# Replacements in a minibinder against a Mucilaginibacter lipocalin-like protein

The binder covered a stretch of β-strands and adjoining loops on a lipocalin-like domain-containing protein from Mucilaginibacter. On this surface, tyrosines and aliphatic side chains lay among acidic residues, beside a largely polar loop. The 68-residue binder met it mainly through the first of three helices. All structures and binding outcomes here were computed from modeled complexes, and none was measured.

Target sequence: MKINSASKAIILSSLLLILTSFQTADTLKGTWEYAGDIFNDKKEPAPTAYILQRKYTEAHFEAYVIEKGYVPEMYETGDYTLNADSCIEIQTFSTQDSKLLNIPVHYHYKISNDTLILKGILPNGERVEEYWKKVK

Starting binder: MSRRERKRRILRQLFVFEYQLKLDPSPSLFNRFKRLAAEFLADDDDDQEEVRRSAEKILEKYEPPVAV

Folding the sequences together gives this model.
Amino acid sequence: MKINSASKAIILSSLLLILTSFQTADTLKGTWEYAGDIFNDKKEPAPTAYILQRKYTEAHFEAYVIEKGYVPEMYETGDYTLNADSCIEIQTFSTQDSKLLNIPVHYHYKISNDTLILKGILPNGERVEEYWKKVK
Amino acid sequence: MSRRERKRRILRQLFVFEYQLKLDPSPSLFNRFKRLAAEFLADDDDDQEEVRRSAEKILEKYEPPVAV
Repeated sequence: MKINSASKAIILSSLLLILTSFQTADTLKGTWEYAGDIFNDKKEPAPTAYILQRKYTEAHFEAYVIEKGYVPEMYETGDYTLNADSCIEIQTFSTQDSKLLNIPVHYHYKISNDTLILKGILPNGERVEEYWKKVK
Repeated sequence: MSRRERKRRILRQLFVFEYQLKLDPSPSLFNRFKRLAAEFLADDDDDQEEVRRSAEKILEKYEPPVAV
């Protein structure tokens, strides 16, 4: 079946609306770049020598370390679920020795001005509020 | 993978360690970071000065306190 110009425009417009709707519907889907955090009430800036990015798909996330001029290298993967303003992450793989492997971590999340804010209490009782900026 | 690319991959692992040491400042994790950084820093290559300085600063920042 051949799709004419008017049908192509309607299909493309509908796809665009679906995509923008997902971006505004409290979904984490997309790529985010670490922008610092507050750890036990102490502000920590983003690093200058490297970049950390997290990519969220429908139910999974992958984290990458990036040095300018080099291919991103994955260091962590996991699963996540959303319920209202809650995000539960479960790390399923890490290149480092991790005490969070297969441990649910409960965050409250908020998206504000293209910034994902993840606020929670780690299993060891430490408080974290991470800031991740949307990558365009 | 070339020797240069392998060395940069090790460096990126050091960067991941820095992030994780903040979240989990355990002596065990610090000792693994220290061992990896020592192997990297033993290579006296001038085109890595910024990276060398960064690794040294991480070692200083996260060294566990001496037991009293």

Each mutant carried replacements in the parent sequence, meaning the best binder design up to that point.

## F17→I and S26→Q

Binder F17 in helix 1 rested against target Q96, and S26 in the following loop grazed target K99. As far as predicted binding went, the pair was highly beneficial, and the mutant became the parent sequence. I17 kept the Q96 contact, Q26 packed against K99, and binder D24 reached target L100. A closer fit along this target loop probably helped, though neither replacement was tested alone.

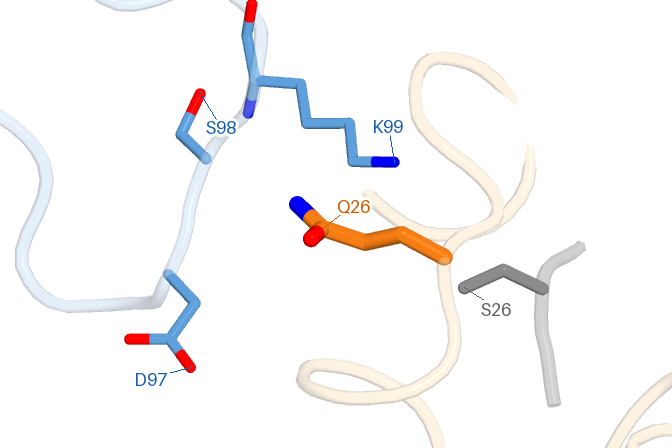
S26→Q beside target D97, S98 and K99, with the old side chain gray, the new one orange and target residues blue. These views use one predicted model apiece and draw its polar contacts as dashes; the text counts only contacts that most of the models share.

## Y19→K and Q26→E

Y19 in helix 1 touched target Y34 and L52 and hydrogen-bonded to target E130, while Q26 lay against target K99. These replacements were expected to lower affinity sharply. The mutant could not be placed reliably on the target, so lost aromatic packing remained only a possible cause.

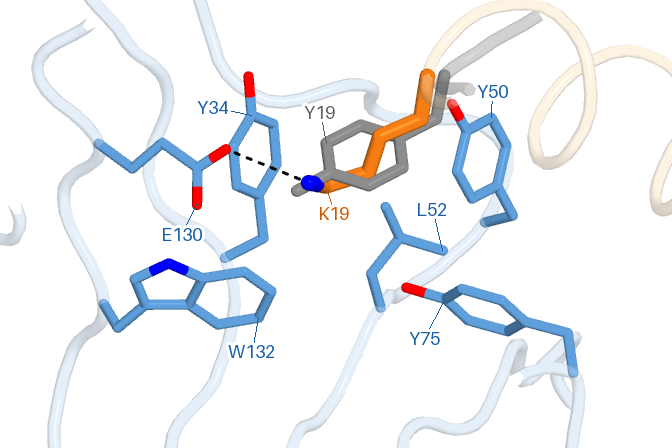
Y19→K among target Y34, L52 and E130.

## R9→Y, F15→V and V16→W

In helix 1, R9 formed a salt bridge with target E73, F15 touched target A49 and Y50, and V16 sat against target V65 and Y75. Predicted binding after the replacements was greatly reduced. No dependable complex emerged. Tryptophan may have been too bulky for the valine's site, but the other changes could also have been responsible.

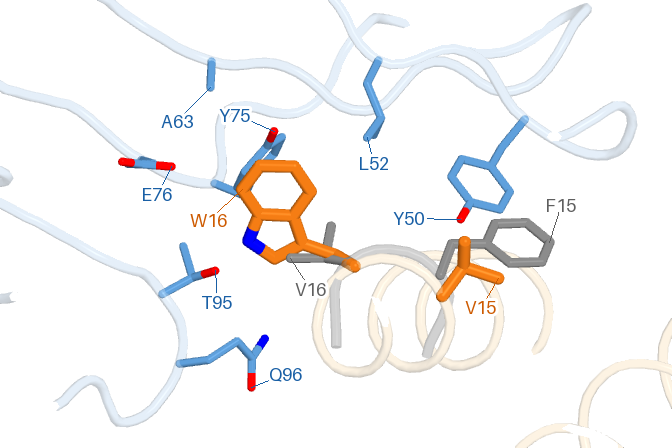
V16→W and F15→V laid onto the earlier design's pose, near target Y50, L52 and Y75.

## R9→N and K22→F

R9 paired with target E73. K22, late in helix 1, made a salt bridge, a hydrogen bond and a packing contact with target D37, Y34 and F39, respectively. For modeled binding, the combination was severely detrimental. The binder's position became uncertain, perhaps because two positive charges facing acidic partners were gone.

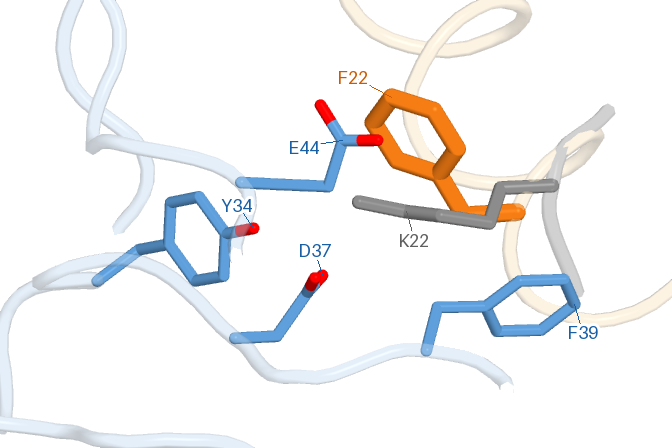
K22→F near target Y34, D37, F39 and E44.

## F15→I and D43→E

F15 lay against target A49 and Y50, whereas binder loop residue D43 had no stable partner. The replacements were expected to weaken affinity considerably. I15 touched target Y50 and V65, and binder Y19 lost its contact with target Y34. Removing the phenyl ring may have shifted helix 1 unfavorably in this particular sequence.

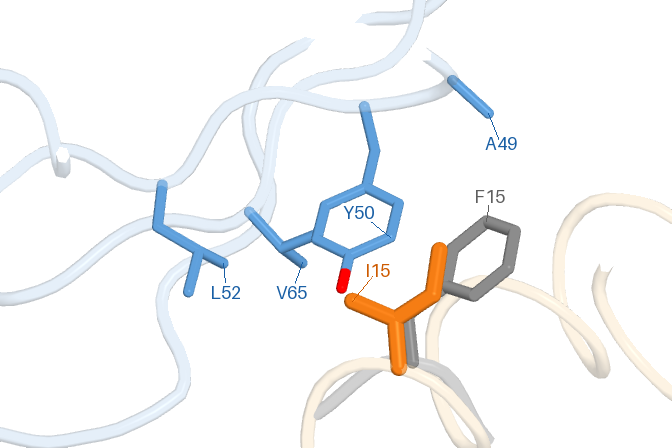
F15→I beside target A49, Y50 and V65.

## Y19→R, I58→T and P65→K

Y19 contacted target Y34, L52 and E130, while I58 in helix 3 and P65 in the tail made no lasting contact. Binding after these changes was predicted to improve, and all three entered the parent sequence.

R19 still packed against target L52 and now formed a salt bridge with E130. Binder Q20 and L29 also engaged target D97. Arginine combines a nonpolar stem with a charged tip, and its ion pair plausibly outweighed repulsion from nearby target R54, although the other replacements may have contributed.

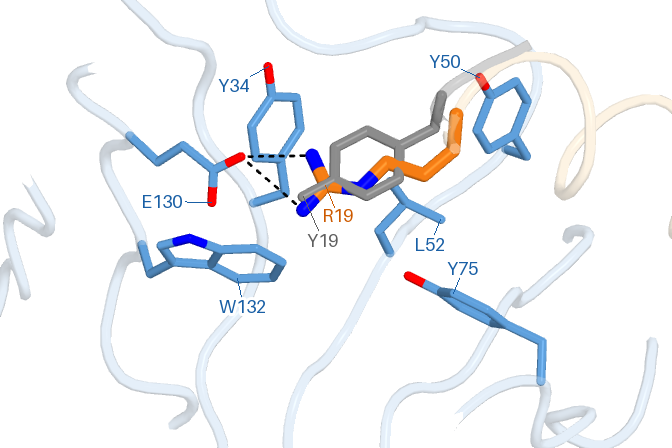
Y19→R among target Y34, L52, Y75 and E130.

## R4→E and L11→A

R4 and L11, both in helix 1, only brushed target Y70 and E67, respectively. In terms of predicted binding, the pair was neutral, and the parent sequence stayed as it was. E4 had no steady partner, while A11 touched target Y50. Neither original side chain seemed to supply much of the interface.

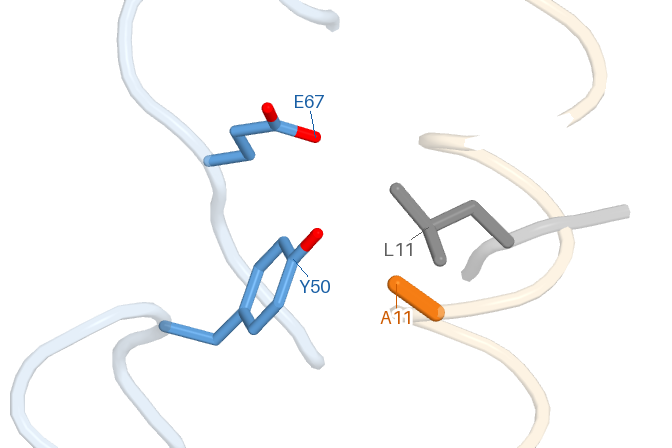
L11→A near target Y50 and E67.

## Q13→M, L29→H and K61→R

Q13 in helix 1 skimmed target Q96, L29 in helix 2 leaned on target D97, and K61 in helix 3 just reached target E44. The mutant was expected to have much lower affinity. H29 hydrogen-bonded to the D97 backbone and R61 paired with E44, but binder R12, F15 and I17 each lost packing. The added polar contacts may have come at the expense of helix 1's fit.

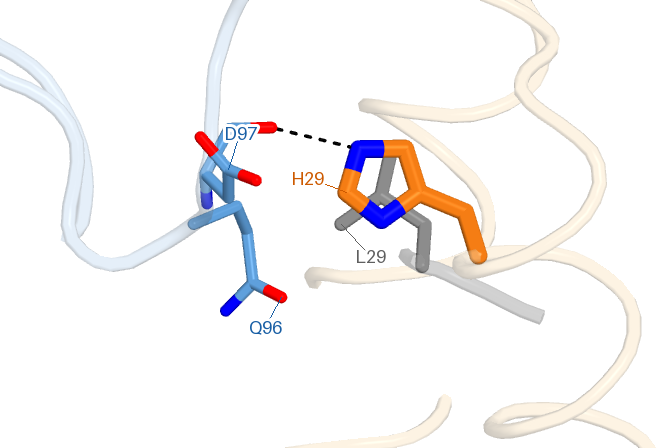
L29→H beside target Q96 and D97.

## E18→R and A55→V

E18 in helix 1 lightly touched target Y50, and A55 in helix 3 had no regular contact. Computed binding was reduced after the two replacements. R18 formed a salt bridge with target E44, but binder F15 and R19 lost packing against target V65 and L52, respectively. Here the new ion pair apparently did not compensate.

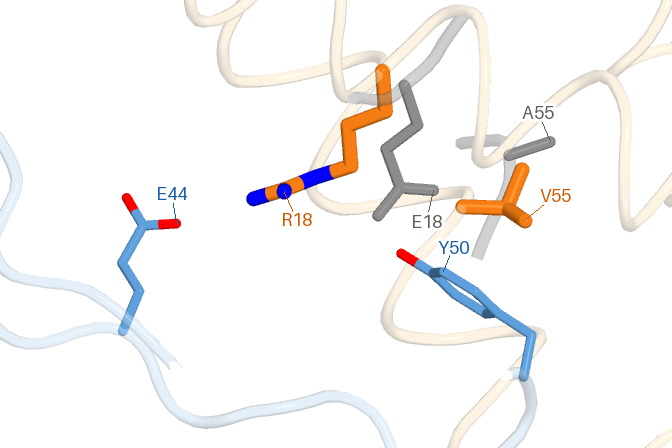
E18→R and A55→V with target E44 and Y50.

## I17→Q and D24→T

I17 touched target Q96. D24, in the loop after helix 1, hydrogen-bonded to target S98 and the K99 backbone and packed against target K99 and L100. The pair was predicted to be strongly detrimental to binding. Modeling gave no trustworthy arrangement, possibly because both changes disturbed the hold on the same target loop.

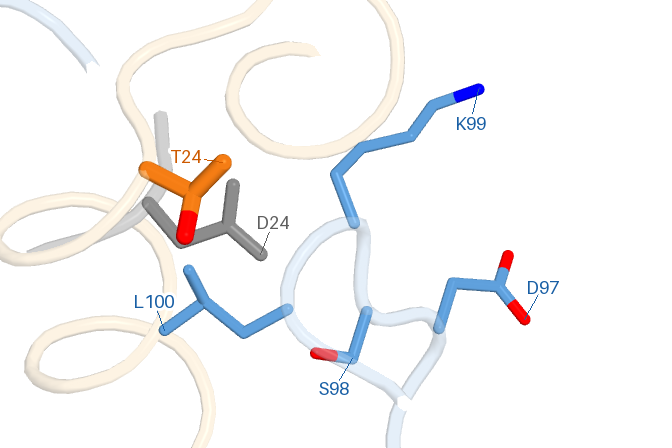
D24→T beside target S98, K99 and L100.

## L11→A, F15→I and E18→R

L11 and E18 made glancing contacts with target E67 and Y50, respectively, while F15 covered target A49, Y50 and V65. Together, the replacements were expected to raise affinity, and this mutant became the parent sequence.

A11 had no steady contact, I15 retained Y50, and R18 paired with target E44. Binder V16 gained target Q96, and binder Q20 hydrogen-bonded to target Q91. Each replacement had previously appeared in a neutral or poorer mutant. Positions 11, 15 and 18 occupy successive turns on one helix face, so smaller neighbors may have let the helix settle while R18 reached its partner.

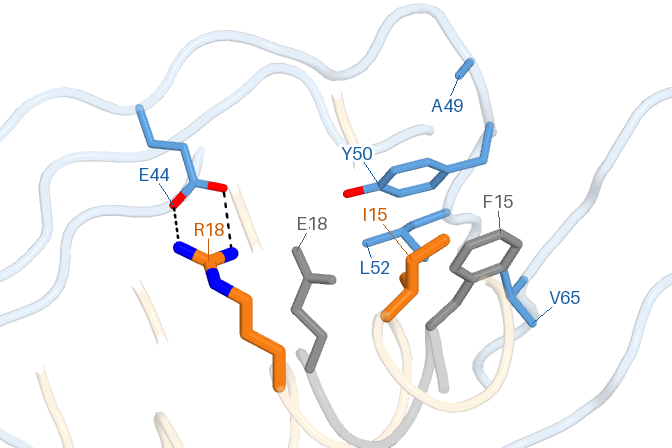
F15→I and E18→R near target E44, A49, Y50 and V65.

## K7→R and D47→E

Neither K7 in helix 1 nor D47 in the loop before helix 3 touched the target consistently. Predicted binding was essentially unchanged, and the pair was not kept. Both new residues preserved the original charge and likewise lacked partners, which probably explained the indifference.

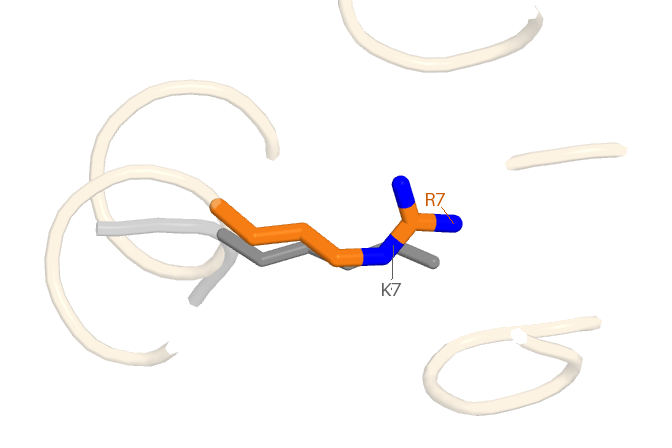
K7→R, with no target residue close enough to be drawn.

## L23→K, V51→I and K57→R

L23 at the end of helix 1 met target L122. In helix 3, V51 met target Y50 and K57 had no stable partner. As far as modeled binding went, the set was neutral and was left aside. K23 kept L122 and added a salt bridge to target E76, while I51 extended to target A49. Loss of the bridge between binder R8 and target E67 may have offset these gains.

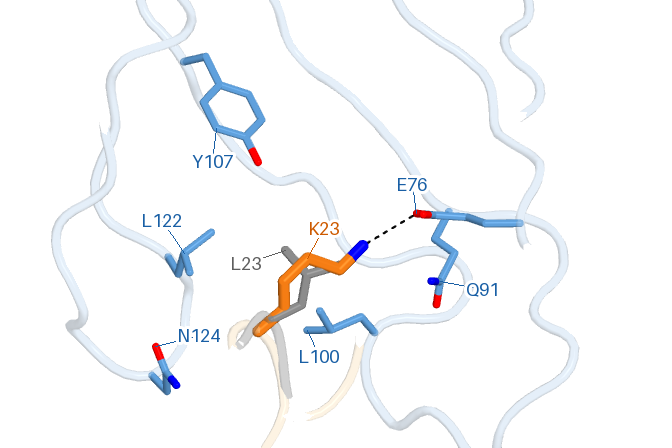
L23→K among target E76, L100 and L122.

## I17→M, D24→V and Q26→N

I17 contacted target Q96, D24 held target K99 and L100, and Q26 also touched K99. The replacements were expected to leave affinity intact and were not carried forward. M17 kept Q96, V24 packed against target K99, L100 and P123, and N26 hydrogen-bonded to the backbone of target D97. An acid at position 24 thus seemed dispensable in this setting.

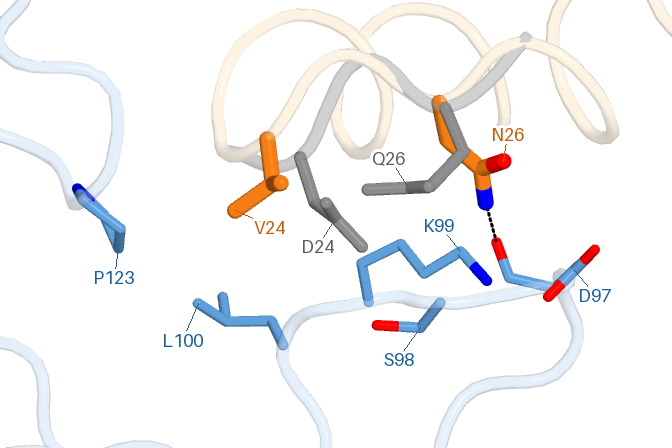
D24→V and Q26→N near target D97, K99, L100 and P123.

## Q20→Y, E50→L and K61→H

Q20 in helix 1 hydrogen-bonded to target Q91, S94 and S98, and E50 in helix 3 to target T48 and A49. K61 touched target F39 and paired with target E126. Binding after these replacements was predicted to fall steeply.

Y20 made hydrogen bonds of its own, but L50 offered only packing, and H61 exchanged the salt bridge for a hydrogen bond. Binder V16 and R19 lost target V65 and L52, respectively. Weaker polar anchoring of helix 3, or displacement of helix 1 by the larger tyrosine, could have caused the drop.

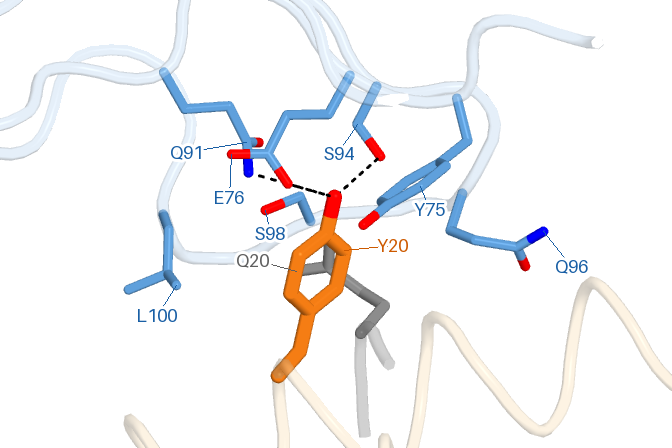
Q20→Y among target E76, Q91, S94 and S98.

## I17→H and R19→K

I17 rested on target Q96, while R19 lay across target L52 and Y75 and paired with target E130. For predicted binding, the pair was detrimental. H17 added a hydrogen bond to Q96, and K19 kept L52 and E130 but lost Y75. Lysine may have filled the site less well than arginine, or position 17 may have preferred a nonpolar residue.

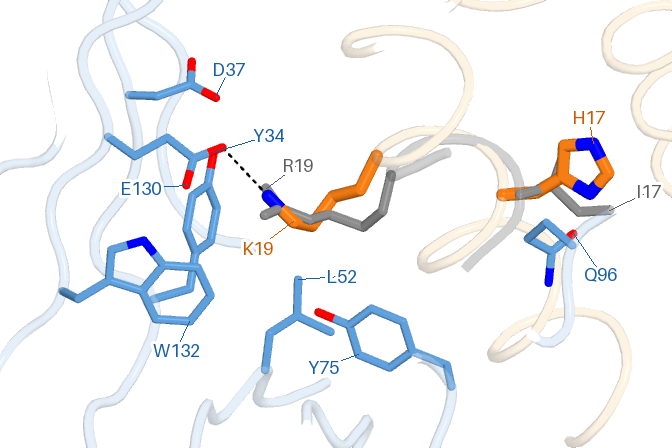
R19→K and I17→H near target L52, Y75, Q96 and E130.

## A42→P, D46→A and D47→E

A42 at the end of helix 2 and loop residues D46 and D47 had no persistent target contacts. Affinity was expected to remain about the same, and the parent sequence was retained. Of the three new residues, only E47 reached the target, at A49, suggesting that this connecting segment contributed little directly.

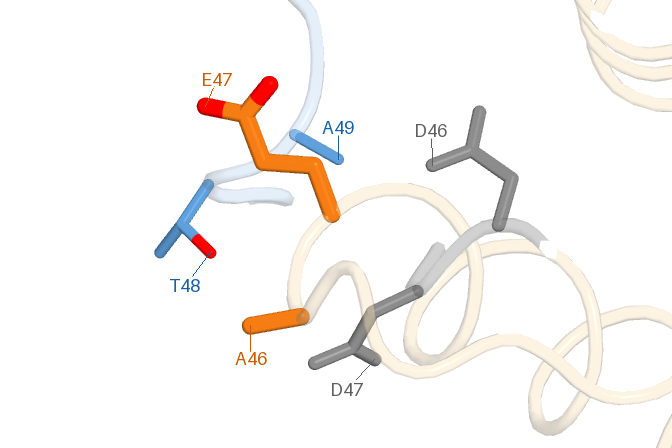
D47→E and D46→A near target T48 and A49, with the old binder laid onto the new pose.

## R19→Y, Q26→N and R32→S

R19 engaged target L52, Y75 and E130, Q26 touched target K99, and R32 in helix 2 hydrogen-bonded to target Q96. Computed binding afterward was about unchanged, and the mutant was not adopted. Y19 packed broadly against target Y34, L52 and W132 and hydrogen-bonded to E130. N26 kept K99, while S32 scarcely reached the target. Aromatic packing may have made up for the lost polar interactions.

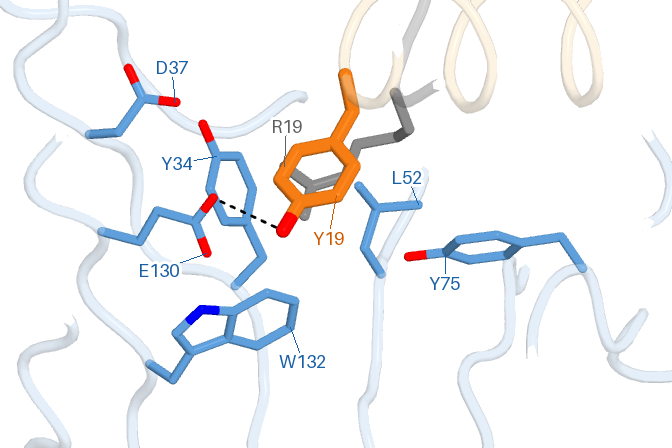
R19→Y among target Y34, L52, E130 and W132.

## R8→A, R9→K and I17→R

In helix 1, R8 paired with target E67 and leaned on target Y70, R9 no longer had a steady partner, and I17 touched target Q96. The set was highly detrimental to predicted binding. A8 kept only Y70, K9 found no partner, and R17 hydrogen-bonded to Q96. Losing the R8 salt bridge may have mattered, but an earlier neutral mutant had lost it too, so the charge at position 17 was also suspect.

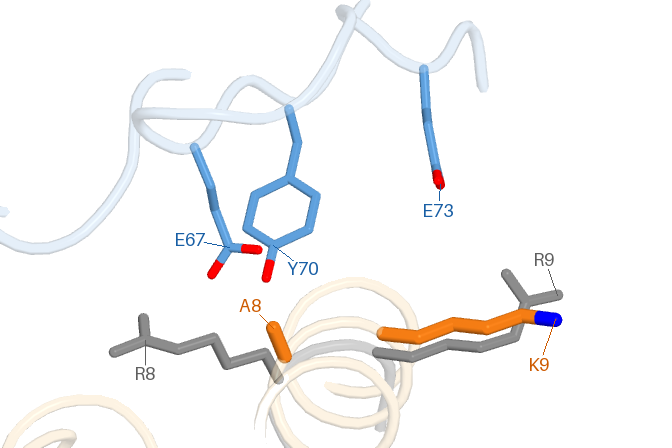
R8→A and R9→K near target E67, Y70 and E73.

## The resulting design

The best design overall was the mutant that added L11→A, F15→I and E18→R to the earlier F17→I, S26→Q, Y19→R, I58→T and P65→K. It was predicted to bind far better than the starting binder, with a confidently modeled interface.

Final binder: MSRRERKRRIARQLIVIRRQLKLDPQPSLFNRFKRLAAEFLADDDDDQEEVRRSAEKTLEKYEPKVAV

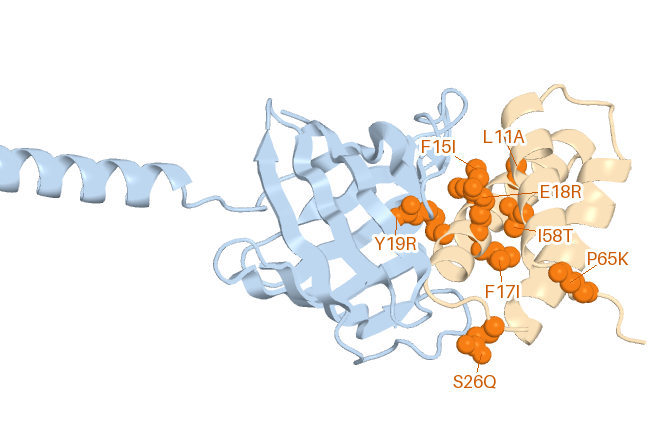
The whole final complex, with the target pale blue, the binder pale orange and side chains that differ from the start as orange spheres.

## What the predictions favored

The predictions favored a first helix with positive charges facing the target's acids: binder R8 and R12 at target E67 and E73, and binder R18 and K22 at target E44 and D37. Between them, nonpolar binder I15 and V16 covered target Y50, V65 and Y75. I15 and R18 were favored only when introduced together with A11. Position 19 suited arginine or tyrosine, both able to pack against target L52 while reaching target E130.

Along the target loop from Q96 to L100, the favored binders had isoleucine or methionine at 17 and a hydrogen-bonding glutamine at 20. They accepted aspartate or valine at 24 and glutamine or asparagine at 26. In helix 3, binder E50 hydrogen-bonded to target T48 and A49, V51 covered target Y50, and K61 paired with target E126.

Because replacements always came in groups, the warnings remained tentative. The predictions disfavored mutants with a polar residue at binder position 17, lysine at 19 or a large aromatic at 16 or 20, along with those that replaced R8, R9, K22, E50 or K61. An extra hydrogen bond or salt bridge seemed a poor trade when the middle of helix 1 lost packing in several places.